The starting design is an antibody Fv set against a DUF4258 domain-containing protein from Desulfonatronovibrionaceae.

Target: MSPKPVTIIPIARKKLSQRGVDESMVFETIQEPDQLVEGTKGRAVAQRKYFFDDTIYLLRVVYEEEDNQLTVITGYFTSQVSRYWEEQQHED

Starting design: VH: QVQLVESGGGVVQPGRSLRLSCAASGFTLSDYSMHWVRQAPGKGLEWVAVIRRFPGTKYYADSVKGRFTISRDNSKNTLYLQMNSLRAEDTAVYYCARFSPESEYSVNAFDIWGQGTMVTVSS VL: DIQMTQSPSTLSASVGDRVTITCRASQSIYDLLAWYQQKPGKAPKLLIYKASNLQSGVPLRFSGSGSGTEFTLTISSLQPDDFATYYCQQNLMYTTFGQGTKVEIK

Predicted complex (target, then binder):
């Protein structure tokens, strides 16, 4: 099994830049997520905790999974980790 | 003290099987993505396989896909590599390596390696 | 598939020399690059992660730089303990090593 390539579409790249989200962190989060959760409209969210500015932030990467690729729709940091963190997440 | 110790290497004929073990101590194996990396004599490092810390997905190098299986037993804190249909080109030292996904700074690198176990495939 | 090319393949140097090793990726890998040191008969040891961050316990004479497709590892003043083989590694798409650079005593 090979991992699917990840594509960041131009509009997503622009929004990531505007929000100060490094694209490298998007790839890190998809490759090594802390949790995978269901987003709105059938999208998936890979989310990962990062520590900077003496605060734990959650990077949430919203993507669509296709047969041959993952397409990044958007991504953002939030300090409201508990709002989005799923306590019942289990290893498959 | 954090440690990885490989075992199970040996000399086998082509077409045979071996199972490598990698015992972890000082940390919980399932908290980390775990990898096998091999090195043929006098050659460079070659990535072999990963089992992700979450959600446990397994990926393989094309050279071993369909022949090797990575797995772990969390109750024994041990990583495995089942190697079937061995070929001469599989001859190498096999390392297990811990991928560190978390720190106060994002690391994303192999921070802990075992000392390796030698697998020789020859007649 | 991401190819990682190191240069030089072999480098002869004396204690006290400044040593620079280059790693080039076939496509942008952002800063998702690590450097490892390996001595004969031993496992690799992490030196640098995310292109420029020094791993805990690694001497300050080691530094890394670069992003995108070109990266360098620098040893500011080579010591006897630094004669080893050095590997770069990309972590954008599970994971490719460069072919290695052997640093030998001159």
């Amino acid at each position: 099994m090979s991992p699917k390539p990840v594509t960041i579409i131009p509009i997503a790249r622009k929004k990531l830049s505007q929000r100060g989200v490094d694209e490298s962190m998007v790839f890190e989060t998809i490759q090594e997520p802390d949790q995978l959760v269901e987003g709105t409209k059938g999208r998936a969210v890979a989310q990962r905790k990062y520590f900077f500015d003496d605060t734990i932030y959650l990077l949430r990467v919203v993507y669509e999974e296709e047969d041959n690729q993952l397409t990044v729709i958007t991504g953002y940091f939030t300090s409201q980790v508990s709002r989005y963190w799923e306590e019942q997440q289990h290893e498959d | 003290q954090v440690q990885l110790v490989e075992s199970g290497g040996g000399v086998v004929q082509p077409g045979r099987s071996l199972r490598l073990s990698c015992a972890a101590s000082g940390f919980t194996l399932s908290d980390y993505s775990m990898h096998w990396v091999r090195q043929a004599p006098g050659k460079g490092l070659e990535w072999v396989a990963v089992i992700r810390r979450f959600p446990g997905t397994k990926y393989y190098a094309d050279s071993v896909k369909g022949r090797f299986t990575i797995s772990r037993d969390n109750s024994k804190n041990t990583l495995y590599l089942q190697m079937n249909s061995l070929r001469a080109e599989d001859t190498a030292v096999y390392y297990c390596a811990r991928f560190s996904p978390e720190s106060e700074y994002s690391v994303n690198a192999f921070d802990i390696w075992g000392q390796g176990t030698m697998v020789t495939v020859s007649s | 598939d991401i190819q990682m090319t190191q240069s030089p393949s072999t480098l002869s140097a004396s204690v006290g020399d400044r040593v620079t090793i280059t790693c080039r990726a076939s496509q942008s890998i952002y800063d998702l690059l690590a450097w490892y040191q390996q001595k004969p008969g031993k496992a690799p040891k992490l030196l640098i992660y995310k292109a420029s961050n020094l791993q805990s316990g690694v001497p300050l004479r080691f530094s890394g730089s670069g992003s995108g497709t070109e990266f360098t590892l620098t040893i500011s003043s080579l010591q006897p303990d630094d004669f080893a083989t050095y590997y770069c590694q990309q972590n954008l798409m599970y994971t490719t090593f460069g072919q290695g650079t052997k640093v030998e005593i001159k």

H: and L: mark heavy and light chain residues, numbered sequentially along each chain, and target residues have no prefix. Structures and outcomes are all computed, so real binding may differ.

The light chain lies along the target's helical stretch from E23 to Q31. CDR-H2 covers I30 to L36 and the N-terminus, while CDR-H3 reaches E28, E32, R48 and F51. Each design is made from the template, the best design so far, and compared with it.

Problem: Indicate whether H:R53K with H:G56T raises, lowers or preserves predicted binding.

Solution: The pair lowers it. In CDR-H2, arginine forms salt bridges with E32 and D34 and hydrogen bonds to the backbone of E32 and P33. Lysine, with fewer donors, keeps only the D34 bridge. H:T56 adds a backbone hydrogen bond to E91 where glycine had no steady contact, apparently too little to compensate.

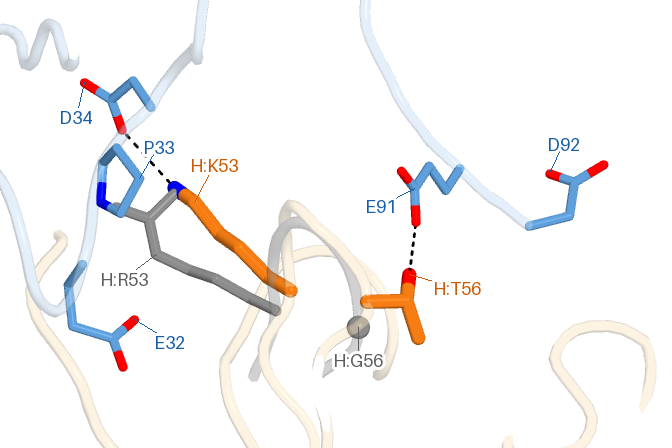
H:R53K and H:G56T near E32, D34 and E91, with old side chains gray, new ones orange and target residues blue. The close-ups each come from a single predicted structure, whose polar contacts are dashed; only those that persist from model to model count as bonds in the text.

Problem: Is H:S33Y tolerated without loss of predicted affinity?

Solution: No, much is lost. This CDR-H1 serine hydrogen bonds to E32, and tyrosine leaves the complex without a reliable pose. The ring probably needs more room than the site offers.

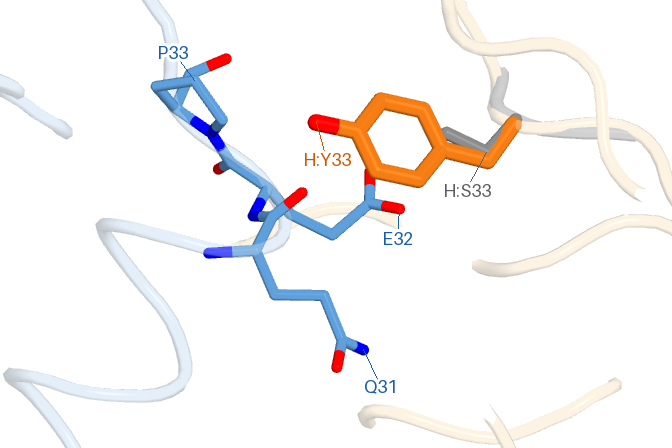
H:S33Y overlaid on the template's pose, near Q31 and E32.

Problem: Determine whether predicted binding rises after H:R52Y with H:E102D.

Solution: No, it falls sharply, and the docking becomes uncertain. H:R52 hydrogen bonds to the backbone of I30 and Q31 at the helix end, whereas H:E102 in CDR-H3 has no steady contact. Losing arginine's donors is the likelier cause, though neither mutation is isolated.

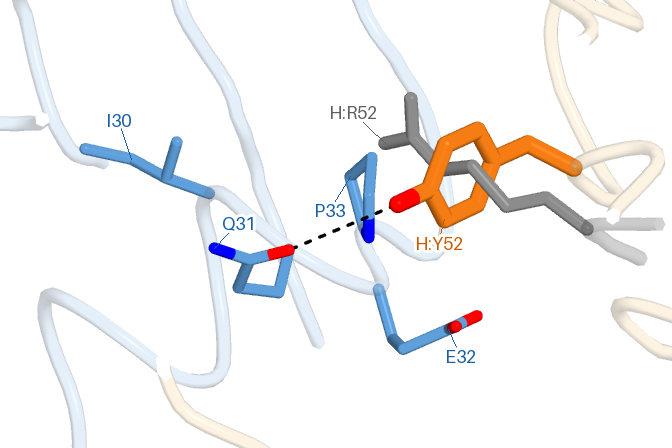
H:R52Y near I30, Q31 and E32.

Problem: Is combining H:Y59S, H:N108S and L:Y30F neutral for predicted binding?

Solution: No, it is highly detrimental, and no dependable pose emerges. In the template, H:Y59 rests on M1, S2 and P3, H:N108 touches E28, and L:Y30 hydrogen bonds to E23. Two side chains shrink and a hydroxyl disappears, so the blame cannot be apportioned.

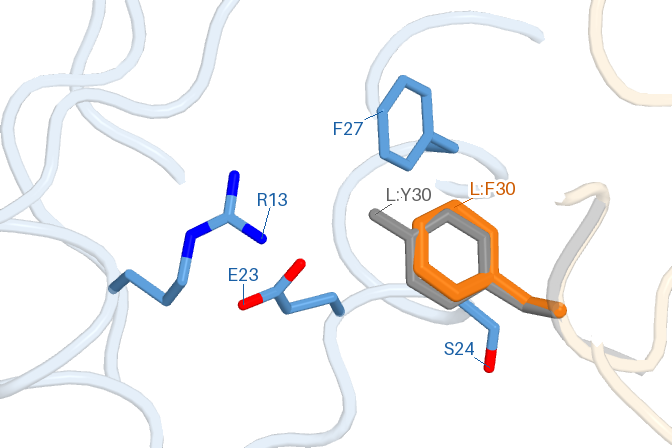
L:Y30F overlaid on the template's pose, near E23, S24 and F27.

Problem: Is H:S33R with L:D31Y predicted to outperform the template?

Solution: No, it underperforms badly and cannot be placed with confidence. L:D31 in CDR-L1 only grazes S24. Arginine could in principle pair with E32, but may be too long to replace serine there.

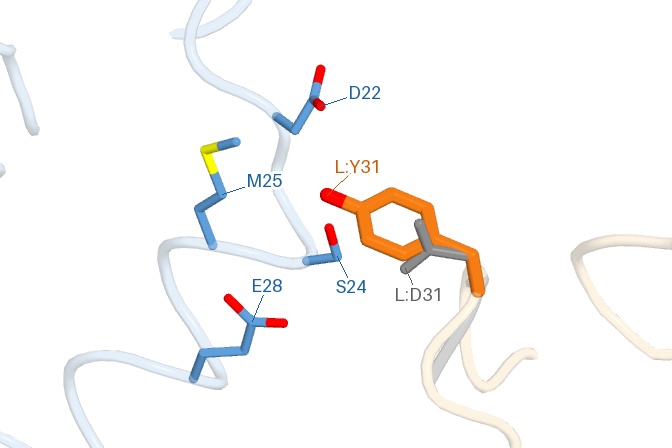
L:D31Y overlaid on the template's pose, near S24 and E28.

Problem: Indicate whether H:S33Q raises, lowers or preserves modelled binding.

Solution: It lowers it greatly, leaving the pose unresolved. Glutamine can donate hydrogen bonds too, so the contact with E32 seems to depend on serine's small size as well as its polarity.

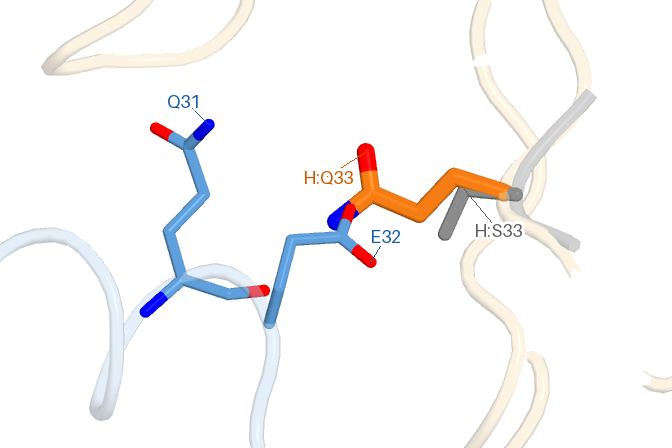
H:S33Q overlaid on the template's pose, near Q31 and E32.

Problem: Is H:S33N with H:P55G tolerated without loss of expected affinity?

Solution: No, the loss is large, with no trustworthy pose. Asparagine also exceeds serine in size, while glycine removes the proline ring lying against L36 and may loosen CDR-H2. Either could be responsible.

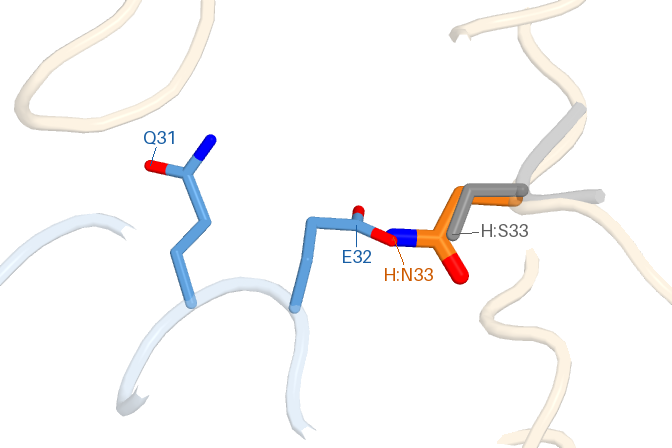
H:S33N overlaid on the template's pose, near Q31 and E32.

Problem: Determine whether computed binding rises after H:R52S with H:F54L.

Solution: No, it drops steeply, and the placement is uncertain. Serine is probably too short to reach the backbone of I30 and Q31, and leucine lacks the flat ring that covers Q35 and L36. Their effects cannot be separated.

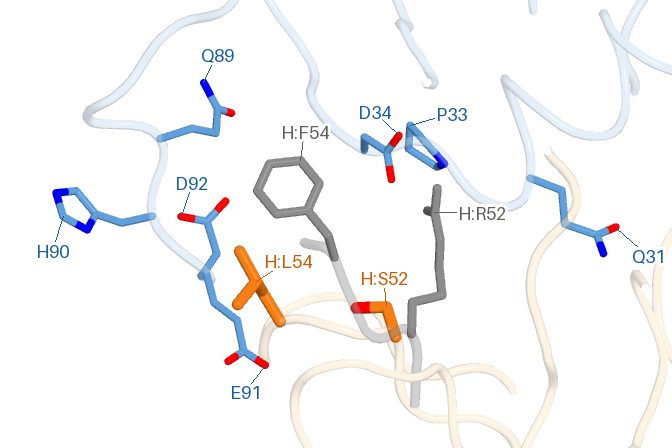
H:F54L and H:R52S overlaid on the template's pose, near Q31, P33 and D34.

Problem: Is H:G56H with L:L92E a neutral change for predicted binding?

Solution: No, it is very harmful, and the docking is unreliable. L:L92 in CDR-L3 sits against F27, a hydrophobic partner likely to suit glutamate poorly. Histidine replaces a glycine with no steady contact, and its share is unknown.

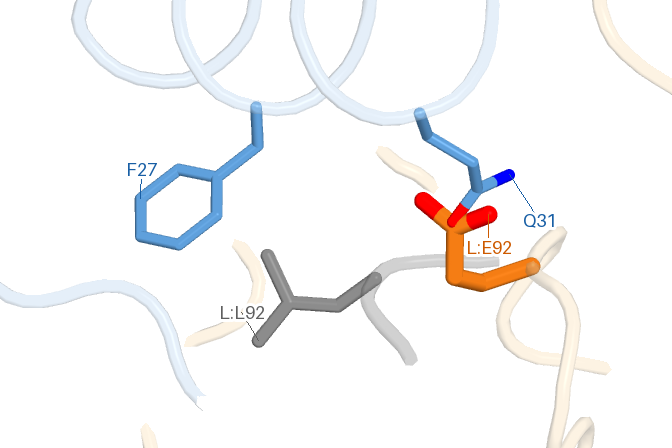
L:L92E overlaid on the template's pose, near F27 and Q31.

Problem: Does L:Y30R outperform the template in modelled binding?

Solution: No, it falls far behind, without a credible pose. Tyrosine lies across E23, S24 and F27 and hydrogen bonds to E23. Arginine offers a complementary charge but presumably cannot reproduce that fit.

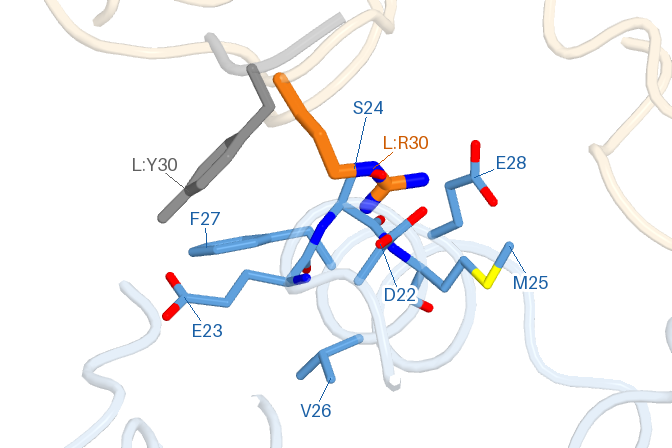
L:Y30R overlaid on the template's pose, near E23, S24 and F27.

Problem: Indicate whether H:F54W raises, lowers or preserves predicted binding.

Solution: It lowers it substantially, and the pose becomes doubtful. Tryptophan remains aromatic, but its larger ring system may not fit where phenylalanine meets Q35 and L36.

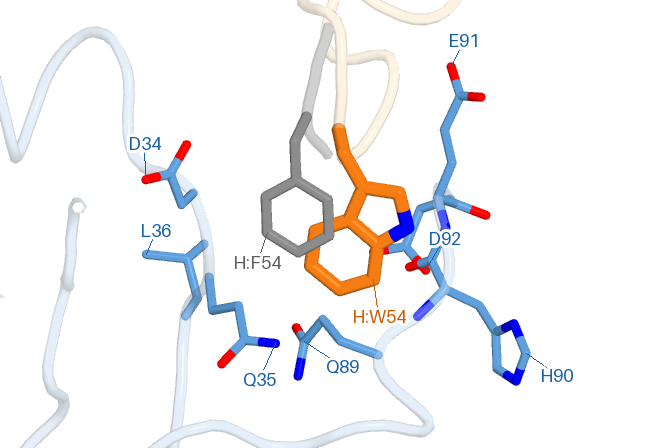
H:F54W overlaid on the template's pose, near D34, Q35 and L36.

Problem: Is H:E104K tolerated without loss of predicted affinity?

Solution: Yes, and it even improves, so this design becomes the template. Both side chains rest against F51 from CDR-H3, and H:S106 loses its hydrogen bond to R48. The contacts do not explain the gain.

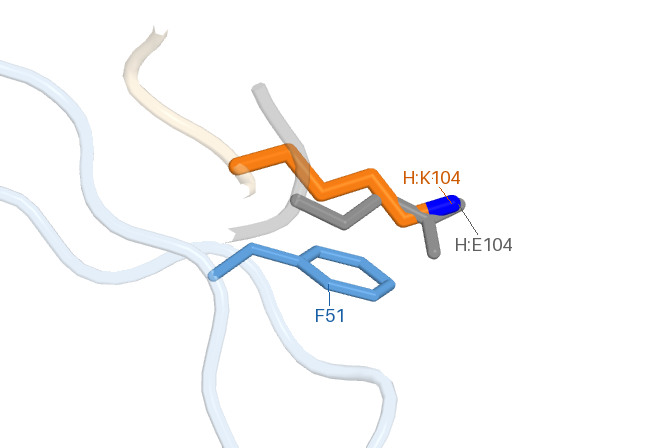
H:E104K beside F51.

Problem: Determine whether predicted binding rises after L:M93Y.

Solution: No, it stays about flat, and the template is unchanged. This CDR-L3 tyrosine keeps methionine's contact with P5, touches V6 and hydrogen bonds to its backbone. Extra contacts do not guarantee a gain.

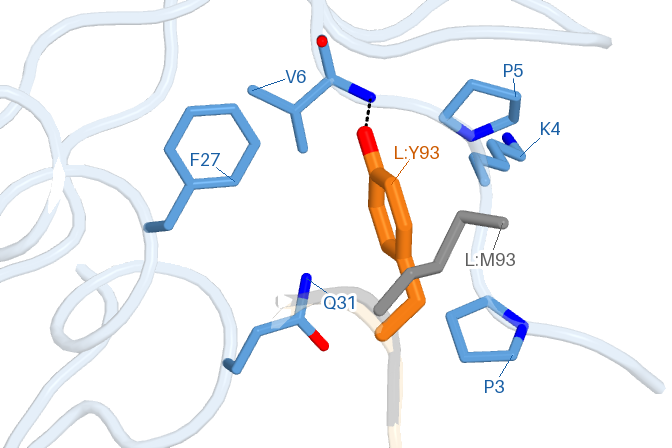
L:M93Y near P5 and V6.

Problem: Is H:G56N with H:S103P neutral for computed binding?

Solution: No, it is beneficial, and both mutations join the template. H:N56 now touches E91. H:S103 only brushed K49, Y50 and F51, whereas proline makes a backbone-to-backbone hydrogen bond with F51, perhaps by stiffening CDR-H3. H:F54 also reaches Q89, and H:N108 bonds to R48. Neither mutation can be credited alone.

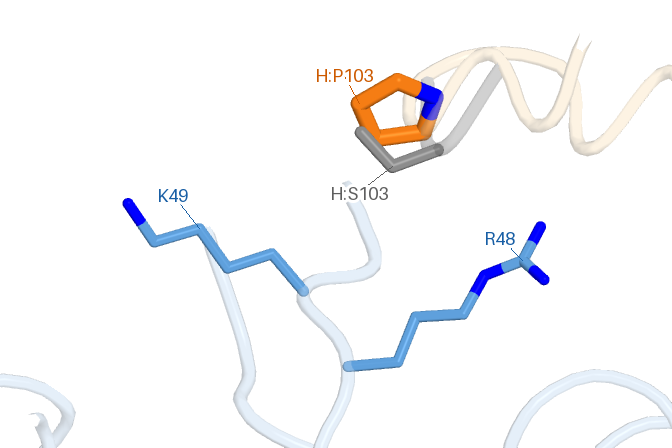
H:S103P near R48 and K49.

Problem: Is the design with H:F99Y, H:E102D and L:M93Y predicted to outperform the template?

Solution: Yes, and all three carry forward. H:Y99 in CDR-H3 still lies against E32 and adds a hydrogen bond to Q31. H:D102 grazes R48, while L:Y93 trades P3 for F27, keeps P5 and bonds to the V6 backbone. Elsewhere, H:F54 reaches D34, L:Y94 leaves P3 and bonds to E32, and H:S106 loses its bond to E28. The new H:Y99 hydroxyl is a plausible contributor, but is not isolated.

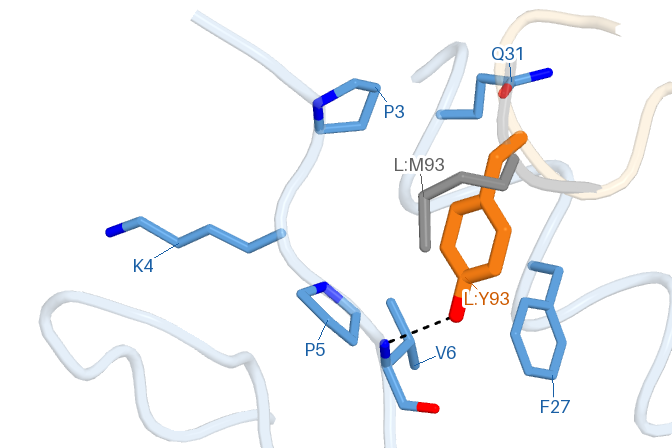
L:M93Y near P5, V6 and F27.

Problem: Indicate whether H:Y99K with L:Y30F raises, lowers or preserves predicted binding.

Solution: The pair lowers it sharply and is discarded. Lysine loses the Q31 hydrogen bond and scarcely reaches E32. Phenylalanine still covers E23, S24 and F27 but cannot hydrogen bond to E23. H:P101 and H:N108 lose their bonds to R48, and a backbone bond to Q31 shifts from L:Y94 to L:L92. Both tyrosines may matter.

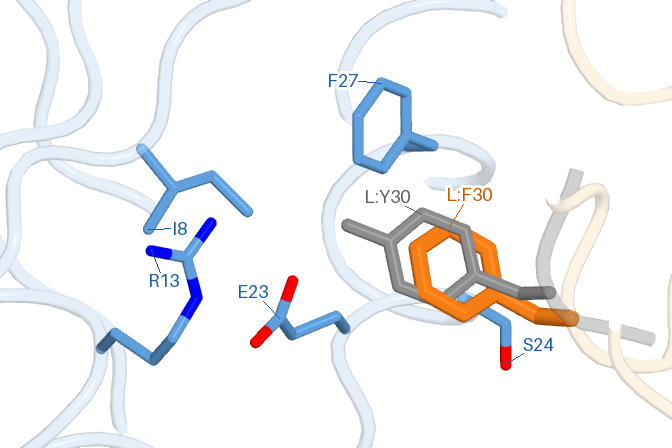
L:Y30F near E23, S24 and F27.

The best design carries H:G56N, H:F99Y, H:E102D, H:S103P, H:E104K and L:M93Y. It has a confidently modelled interface and is predicted to bind far better than the start.

Final design: VH: QVQLVESGGGVVQPGRSLRLSCAASGFTLSDYSMHWVRQAPGKGLEWVAVIRRFPNTKYYADSVKGRFTISRDNSKNTLYLQMNSLRAEDTAVYYCARYSPDPKYSVNAFDIWGQGTMVTVSS VL: DIQMTQSPSTLSASVGDRVTITCRASQSIYDLLAWYQQKPGKAPKLLIYKASNLQSGVPLRFSGSGSGTEFTLTISSLQPDDFATYYCQQNLYYTTFGQGTKVEIK

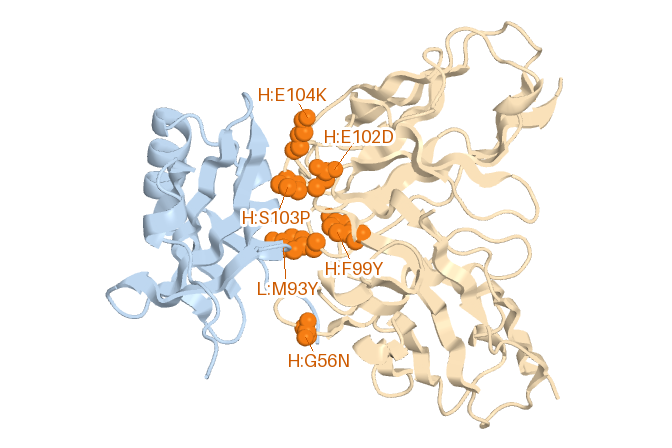
The final complex, with the target pale blue, the binder pale orange and the mutated side chains as orange spheres.

The predictions favor a binder that surrounds I30 to D34 with well-fitted hydrogen bond donors: small H:S33 for E32, H:R52 for the helix-end backbone, H:R53 for E32 and D34, and H:Y99 and L:Y94 for Q31. Around this center, they favor L:Y30 against E23 and F27, hydrophobic L:L92 on F27, and H:F54 and H:P55 over L36. Along the strand bearing R48 and F51, they favor backbone hydrogen bonds from H:P101 and H:P103, with lysine at H:104. Several of these preferences rest on combined mutations. The predictions argue against enlarging H:S33 or H:F54, replacing the CDR-H2 arginines, and trading a fitted tyrosine for a positive charge merely because an acidic residue is nearby.